Biochemist: A phenylalanine, the very last residue of the target chain, sits in the site this nanobody is modelled against. The target is large ribosomal subunit protein eL33 from Thermoproteota.

Its sequence is: MAETQIKVYTGVILGYRRGSNTQYERQMLIRVDGINSRSEASRLIGWRVAYRDKKGRVFKGKIVRVHGNKGVVIAVFDPPLPGQAIGDNVYIYPKGVILEF

The starting nanobody is: QVQLQESGGGLVQPGGSLRLSCAASGYTSGSSMDNWVRQAPGEGREWVSGIRSDDIVKYYADSVKGRFTIARDNVKNTLYLLMDSLKSDDTAVYYCARSLNPWRMGGSRDYWGQGTQVTVSS

In silico complex, binder last:
């Protein structure tokens, strides 16, 4: 019998994804706490993310890519996160889990 | 080293409400995650809700969101599950569990209560 398992994570919003002359306003780099390899991070593709600002507004997104080899992922948010979110914590959870702040 | 004991189960009609309690005794150092898990007859265990010791954010399975509320009273060292709008599908033994891994439940460092029966039938 498989054990019941649930995993959730927190992370820190590092900034917007950027190209040479482009900032992708909906795409955020996130360092995931407790994850420090590309292999571990790749398992989070498709997972949900949530950010709550100081006014209580909740922004939701989804992890779409791994960035680098040290536990950074890229998440797409709709609506986009404000720049004030940079440096703040974010919640990372699998499909089928609902957060209540 | 931690002991958990559930209470508050019973027989209710569909649409009814119950409050489950999980009294914890003993001592946990560091971060942990407290959970409610249920097991219906002939089924595997289903995670229901959780709350980390170091955060106030509440986590719910999609199947119970909006109907169940998890709460924790740190003074009484007690975990609660308020269950509203109960359906026959909610019939199960409900366990509280504490994982010493605050990121997940599972593995050898989990502590489990003995369970309390919830039965929803007309």
């Amino acid at each position: 019998m498989a054990e019941t398992q649930i995993k959730v994570y927190t992370g820190v919003i590092l900034g917007y994804r950027r190209g040479s002359n482009t900032q992708y306003e909906r795409q955020m780099l996130i360092r995931v706490d407790g994850i420090n390899s590309r292999s571990e991070a790749s398992r989070l593709i498709g997972w949900r993310v949530a950010y709550r600002d100081k006014k209580g507004r909740v922004f939701k997104g989804k992890i779409v890519r791994v960035h680098g080899n040290k536990g950074v992922v890229i998440a797409v948010f709709d609506p986009p996160l404000p720049g004030q979110a940079i440096g703040d914590n974010v919640y990372i959870y699998p499909k089928g889990v609902i957060l209540e702040f | 080293q931690v002991q958990l004991q559930e209470s508050g189960g019973g027989l209710v009609q569909p649409g009814g409400s119950l409050r489950l309690s999980c009294a914890a005794s003993g001592y946990t150092s560091g971060s942990s995650m407290d959970n409610w898990v249920r097991q219906a007859p002939g089924e595997g265990r289903e995670w229901v809700s959780g709350i980390r010791s170091d955060d106030i954010v509440k986590y719910y399975a999609d199947s119970v969101k909006g109907r169940f509320t998890i709460a924790r009273d740190n003074v009484k060292n007690t975990l609660y599950l308020l269950m509203d709008s109960l359906k026959s599908d909610d019939t199960a033994v409900y366990y509280c569990a504490r994982s010493l891994n605050p990121w997940r439940m599972g593995g050898s460092r989990d502590y489990w209560g003995q369970g309390t029966q919830v039965t929803v039938s007309s």

Structural biologist: The structures, and every verdict on whether binding rises, falls or holds, are computed rather than measured. Numbering is sequential along each chain, with no antibody scheme. Each variant is made from the template, the best binder so far.

Biochemist: In CDR3, Trp103 lies against target Val8, Tyr9 and Thr10, and Met105 against Ile6. They pair backbones with Val8 and Ile6 respectively. Is the W103Y/M105S variant a stronger binder than the start?

Structural biologist: Yes, predicted stronger, so it becomes the template. Both pairings survive, while the tyrosine hydrogen-bonds to target Thr10 and the serine to Ile6's backbone. Either new bond could be helping.

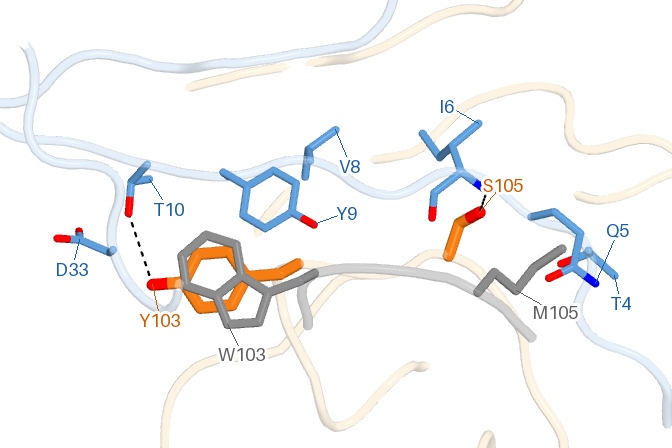
W103Y/M105S beside target Ile6, Val8, Tyr9 and Thr10, with old side chains gray, new ones orange and target residues blue. Throughout, dashed lines are the polar contacts of just the one model drawn; a bond that most other predictions lack is treated as absent in the text.

Biochemist: Binder Ser105 bonds to target Ile6, while binder Gly106 has no steady partner. S105M/G106S: keep or toss?

Structural biologist: Toss; predicted binding worsens. Methionine rests against target Ile6, and the new serine only grazes Gln5. Losing the side-chain hydrogen bond at 105 may contribute.

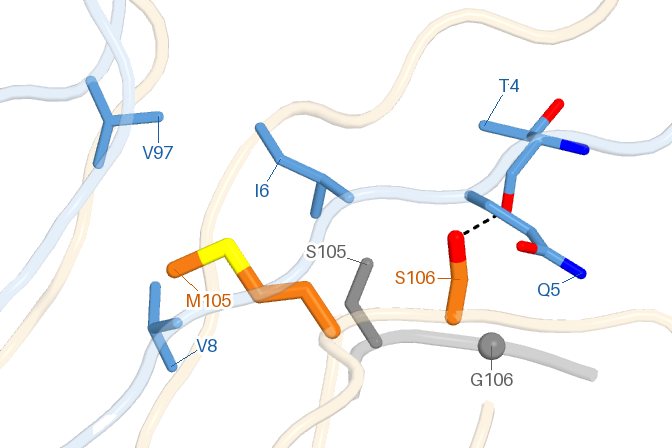
S105M/G106S near target Gln5 and Ile6.

Biochemist: In CDR2, Arg52 brushes target Thr10, and Val57 nestles among target Tyr91, Leu99 and Phe101. Is R52Q/V57I likely to strengthen binding?

Structural biologist: No, it is expected to weaken it. The binder shifts, glutamine bonds to target Val8's backbone, and isoleucine retains only Tyr91. That hydrophobic patch may fit the smaller valine better.

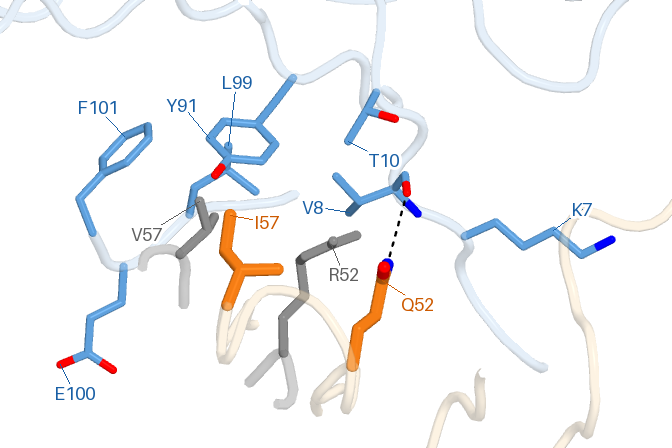
R52Q/V57I with target Val8, Thr10, Tyr91, Leu99 and Phe101.

Biochemist: Explain what R52Y/S108I does to binding. It replaces that same arginine and a CDR3 serine with no regular contact.

Structural biologist: It impairs predicted binding. Tyrosine finds no steady partner, and isoleucine just skims target Lys7. Such faint contacts don't explain the loss.

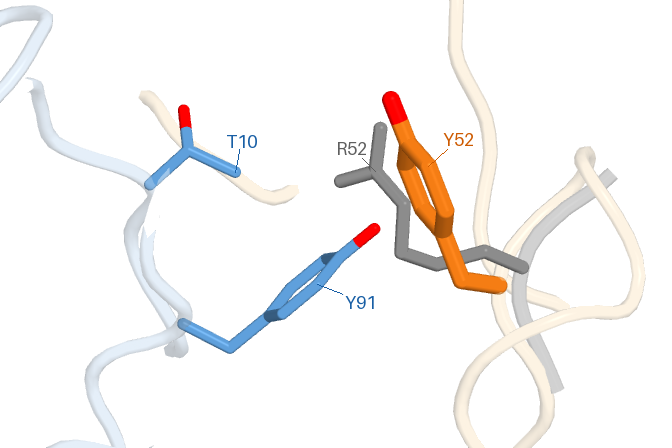
R52Y with target Thr10 and Tyr91.

Biochemist: CDR2's Ile56 leans on target Tyr91, while binder Tyr59 spans target Val8, Tyr93, Val97 and Leu99. Is I56M/Y59M a stronger binder than the template?

Structural biologist: No, far weaker in the prediction. Binder Met56 loses target Tyr91, and binder Met59 loses target Tyr93. A flexible chain may replace the broad ring poorly, though either edit could be responsible.

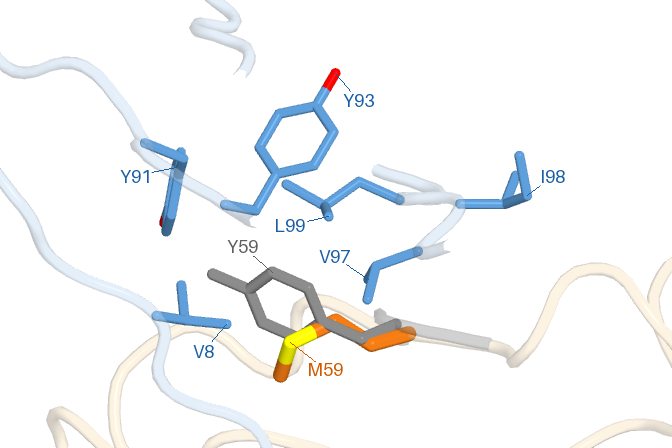
Y59M among target Val8, Tyr93, Val97 and Leu99.

Biochemist: R52Y/Y103V changes the arginine near target Thr10 and the tyrosine contacting target Val8, Tyr9 and Thr10. Keep or toss?

Structural biologist: Toss; computed binding worsens. Binder Tyr52 makes only glancing contacts, and the valine holds just target Tyr9. Losing the hydrogen bonds to Val8 and Thr10 plausibly hurts.

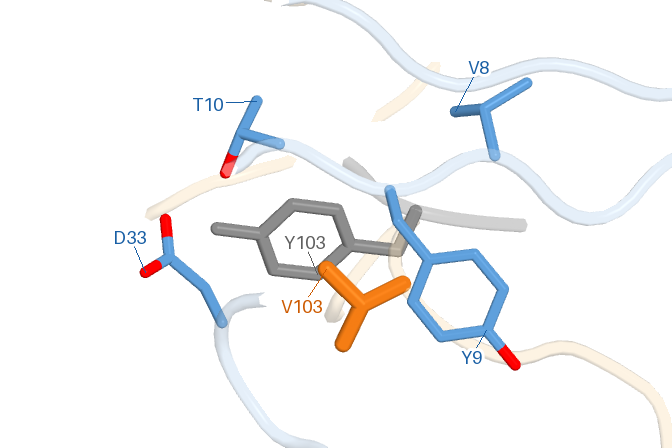
Y103V beside target Val8, Tyr9 and Thr10.

Biochemist: Binder Val57 occupies its hydrophobic patch, and CDR3's Arg104 grazes target Ile6 and Lys7. Is V57Y/R104K likely to strengthen binding?

Structural biologist: No, it is predicted to weaken it greatly. Tyrosine keeps the patch and reaches the target's own Ala50 and Arg52, while lysine has no stable contact. The binder moves, perhaps to accommodate the bulky ring.

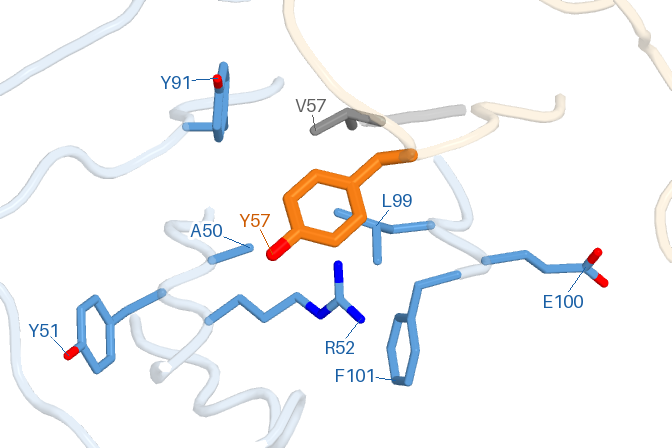
V57Y with target Ala50, Arg52, Tyr91, Leu99 and Phe101.

Biochemist: Explain Y59A/R104K, which combines that arginine edit with removing the ring against target Val8, Tyr93, Val97 and Leu99.

Structural biologist: It severely impairs modelled binding. Alanine scarcely reaches the hydrophobic surface, and the binder repositions. Lost packing is a likely cause, although R104K cannot be cleared.

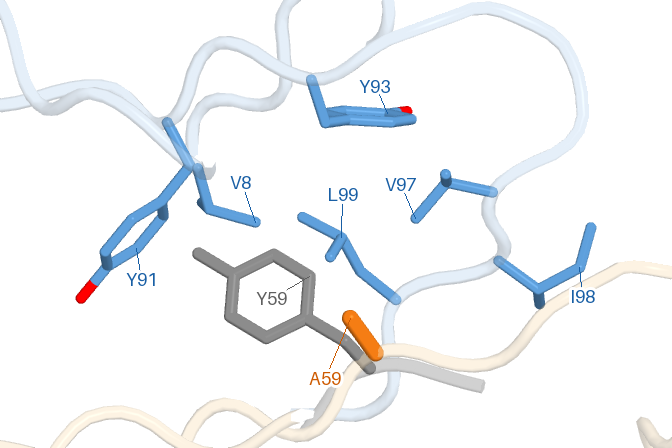
Y59A among target Val8, Tyr93, Val97 and Leu99.

Biochemist: Back in CDR3, Ser105 bonds to target Ile6 and the neighboring glycine is unengaged. Is S105F/G106S stronger than the template?

Structural biologist: No, predicted about equivalent, so the template stays. Phenylalanine preserves the backbone pairing and covers target Ile6 and Val8, perhaps repaying the lost side-chain bond.

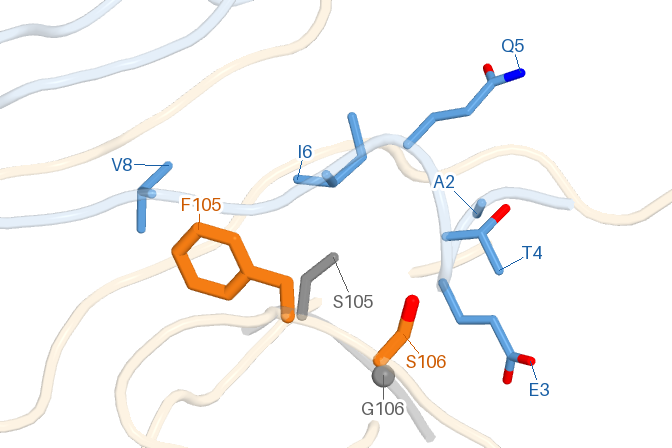
S105F/G106S near target Gln5, Ile6 and Val8.

Biochemist: V57I/Y59N/G107T alters both CDR2 side chains flanking target Leu99, plus a CDR3 glycine without a steady contact. Keep or toss?

Structural biologist: Toss; predicted binding worsens sharply. The binder cannot be placed reliably, so there are no contacts to read. Polar asparagine may be ill suited to that greasy surface.

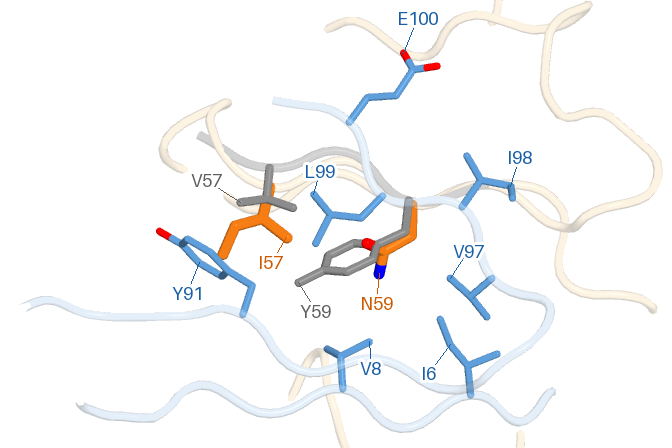
V57I/Y59N laid onto the template's pose, near target Val8, Tyr91, Val97 and Leu99.

Biochemist: S105G/G106S/G107R replaces the serine bonded to target Ile6 and two unengaged glycines. Is it likely to strengthen binding?

Structural biologist: No, it is expected to be roughly neutral, and the template stands. Position 105 loses its bonds to target Ile6, but CDR1's Met33 now meets that residue, possibly compensating.

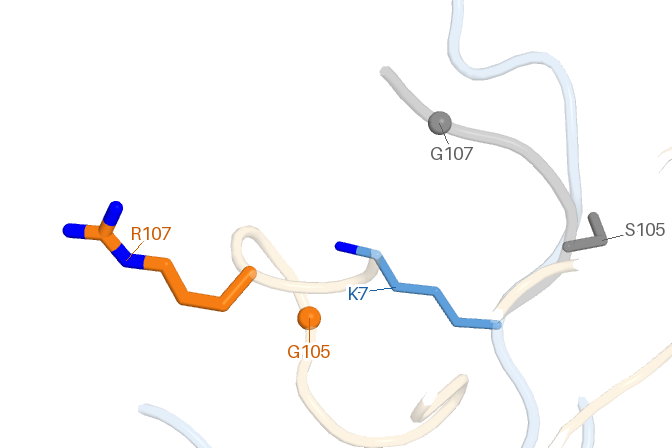
S105G/G107R near target Lys7, with the old binder laid onto the new pose.

Biochemist: Explain Y103N/S105M/G106S. The tyrosine contacts target Val8 through Thr10, the serine bonds to Ile6, and the glycine has no partner.

Structural biologist: It enhances predicted binding and becomes the template. Binder Asn103 and Met105 pair backbones with target Val8 and Ile6, and binder Ser106 bonds to target Thr4's backbone. Since S105M/G106S alone fares worse, Y103N makes the difference in this setting. Perhaps the smaller side chain lets the loop settle.

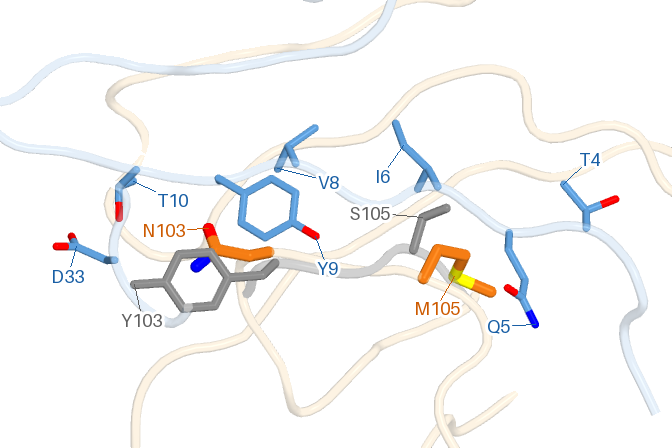
Y103N/S105M beside target Thr4, Ile6, Val8 and Thr10.

Biochemist: Binder Ile56 now only brushes target Glu100 and Phe101, and CDR3's Pro102 has no lasting contact. Is I56G/P102V stronger than the template?

Structural biologist: Yes, computed to be stronger, and both edits carry forward. Neither new residue steadily touches the target, so contacts offer no explanation. Both edits could relax the loop backbones.

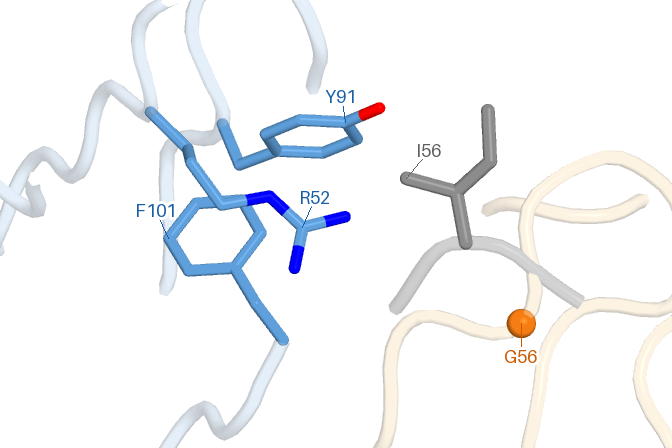
I56G with target Arg52, Tyr91 and Phe101.

Biochemist: Binder Arg52 skims target Thr10 and Tyr91, and binder Arg104 lies against target Lys7 despite their like charges. R52A/R104G: keep or toss?

Structural biologist: Toss; modelled binding worsens. Alanine loses contact, glycine keeps little, and binder Asn103 no longer pairs with target Val8. Glycine may loosen CDR3 enough to outweigh any relief from repulsion.

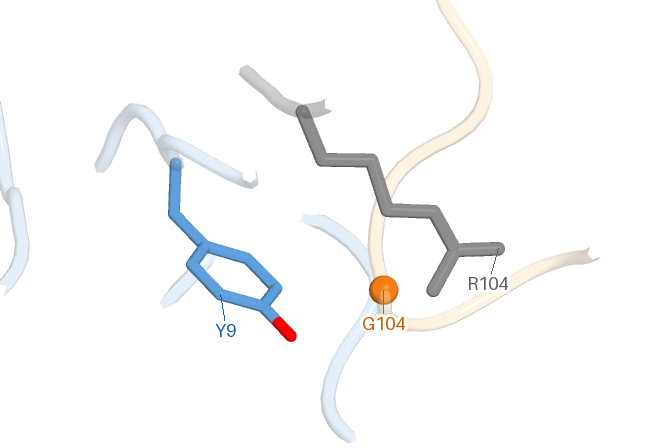
R104G near target Tyr9, with the old binder laid onto the new pose.

Biochemist: Binder Met33 grazes target Ile6 and Val8, binder Asn103 pairs with that valine, and binder Ser106 now brushes target Gln5. Is M33L/N103E/S106L likely to strengthen binding?

Structural biologist: No, the prediction is weaker. In the binder, Leu33 disengages, Glu103 loses the pairing, and Leu106 takes over Met105's backbone bond to target Ile6. That suggests an unfavorable slip in the loop's register.

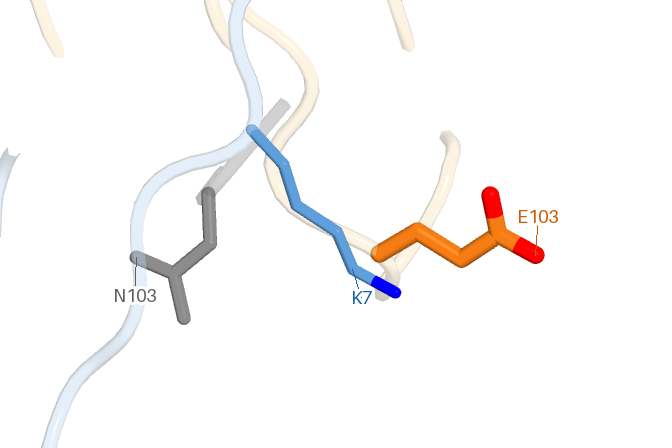
N103E near target Lys7, with the old binder laid onto the new pose.

Biochemist: Explain R52I/K58I/N103L. The arginine touches lightly, while binder Lys58 and Asn103 pair backbones with target Glu100 and Val8.

Structural biologist: It greatly impairs predicted binding, and no trustworthy arrangement emerges. Editing paired segments in CDR2 and CDR3 together may unsettle both, but that is conjecture.

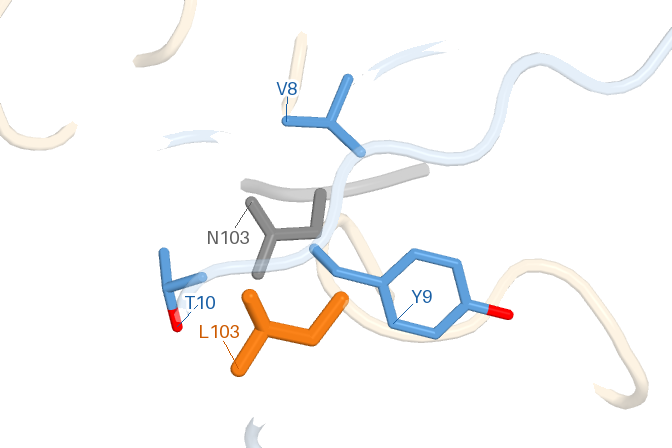
N103L with target Val8, Tyr9 and Thr10.

Biochemist: M33F/Y59I replaces the methionine skimming target Ile6 and Val8, and the tyrosine against target Val8, Tyr93, Val97 and Leu99. Is it stronger than the template?

Structural biologist: No, predicted far weaker. Phenylalanine has no steady contact, isoleucine misses target Tyr93, and the binder slides so that its Asn103 pairs with target Thr10 instead of Val8. The ring at 59 may help set the pose.

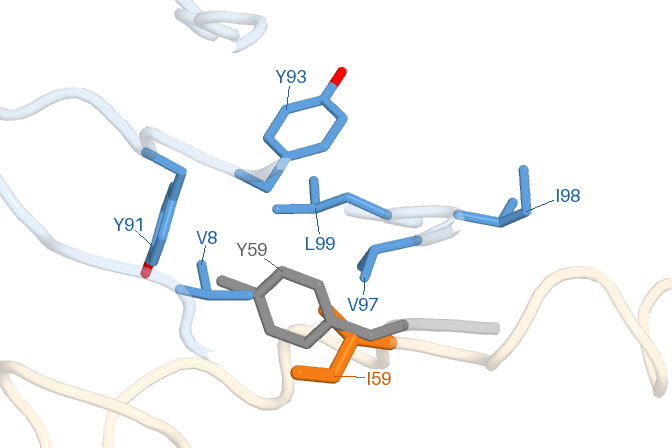
Y59I among target Val8, Tyr93, Val97 and Leu99.

Biochemist: Which variant ranks highest overall?

Structural biologist: The one carrying I56G/P102V/W103N/G106S relative to the start. Its predicted binding is far better, and its interface is modelled with confidence.

Its sequence is: QVQLQESGGGLVQPGGSLRLSCAASGYTSGSSMDNWVRQAPGEGREWVSGIRSDDGVKYYADSVKGRFTIARDNVKNTLYLLMDSLKSDDTAVYYCARSLNVNRMSGSRDYWGQGTQVTVSS

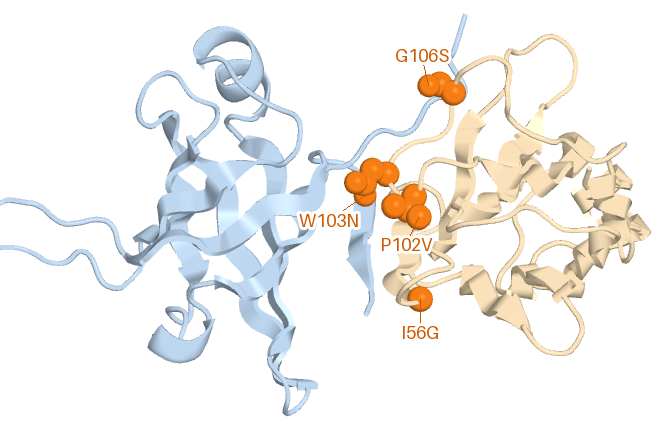
The whole complex, with the target pale blue, the binder pale orange and side chains that differ from the start as orange spheres.

Biochemist: So what does this target want from a binder?

Structural biologist: The predictions favor backbone pairing at both ends of the target chain. Binder Asn103 and Met105 pair with target Val8 and Ile6, while binder Lys58, Tyr60 and Asp62 pair with target Glu100, Ile98 and Gly96. Hydrophobic side chains complete the interface: framework Trp47 against target Ile6 and Val97, a compact valine at 57 against target Tyr91, Leu99 and Phe101, and a broad tyrosine at 59 reaching from target Val8 to Tyr93.

They also favor small, polar asparagine at binder position 103, and Gly56 together with Val102, while 105 accepts several side chains depending on its neighbors. They argue against enlarging the binder's Val57 or replacing its Arg52, Arg104 and especially Tyr59, though each of those warnings rests on variants with more than one edit.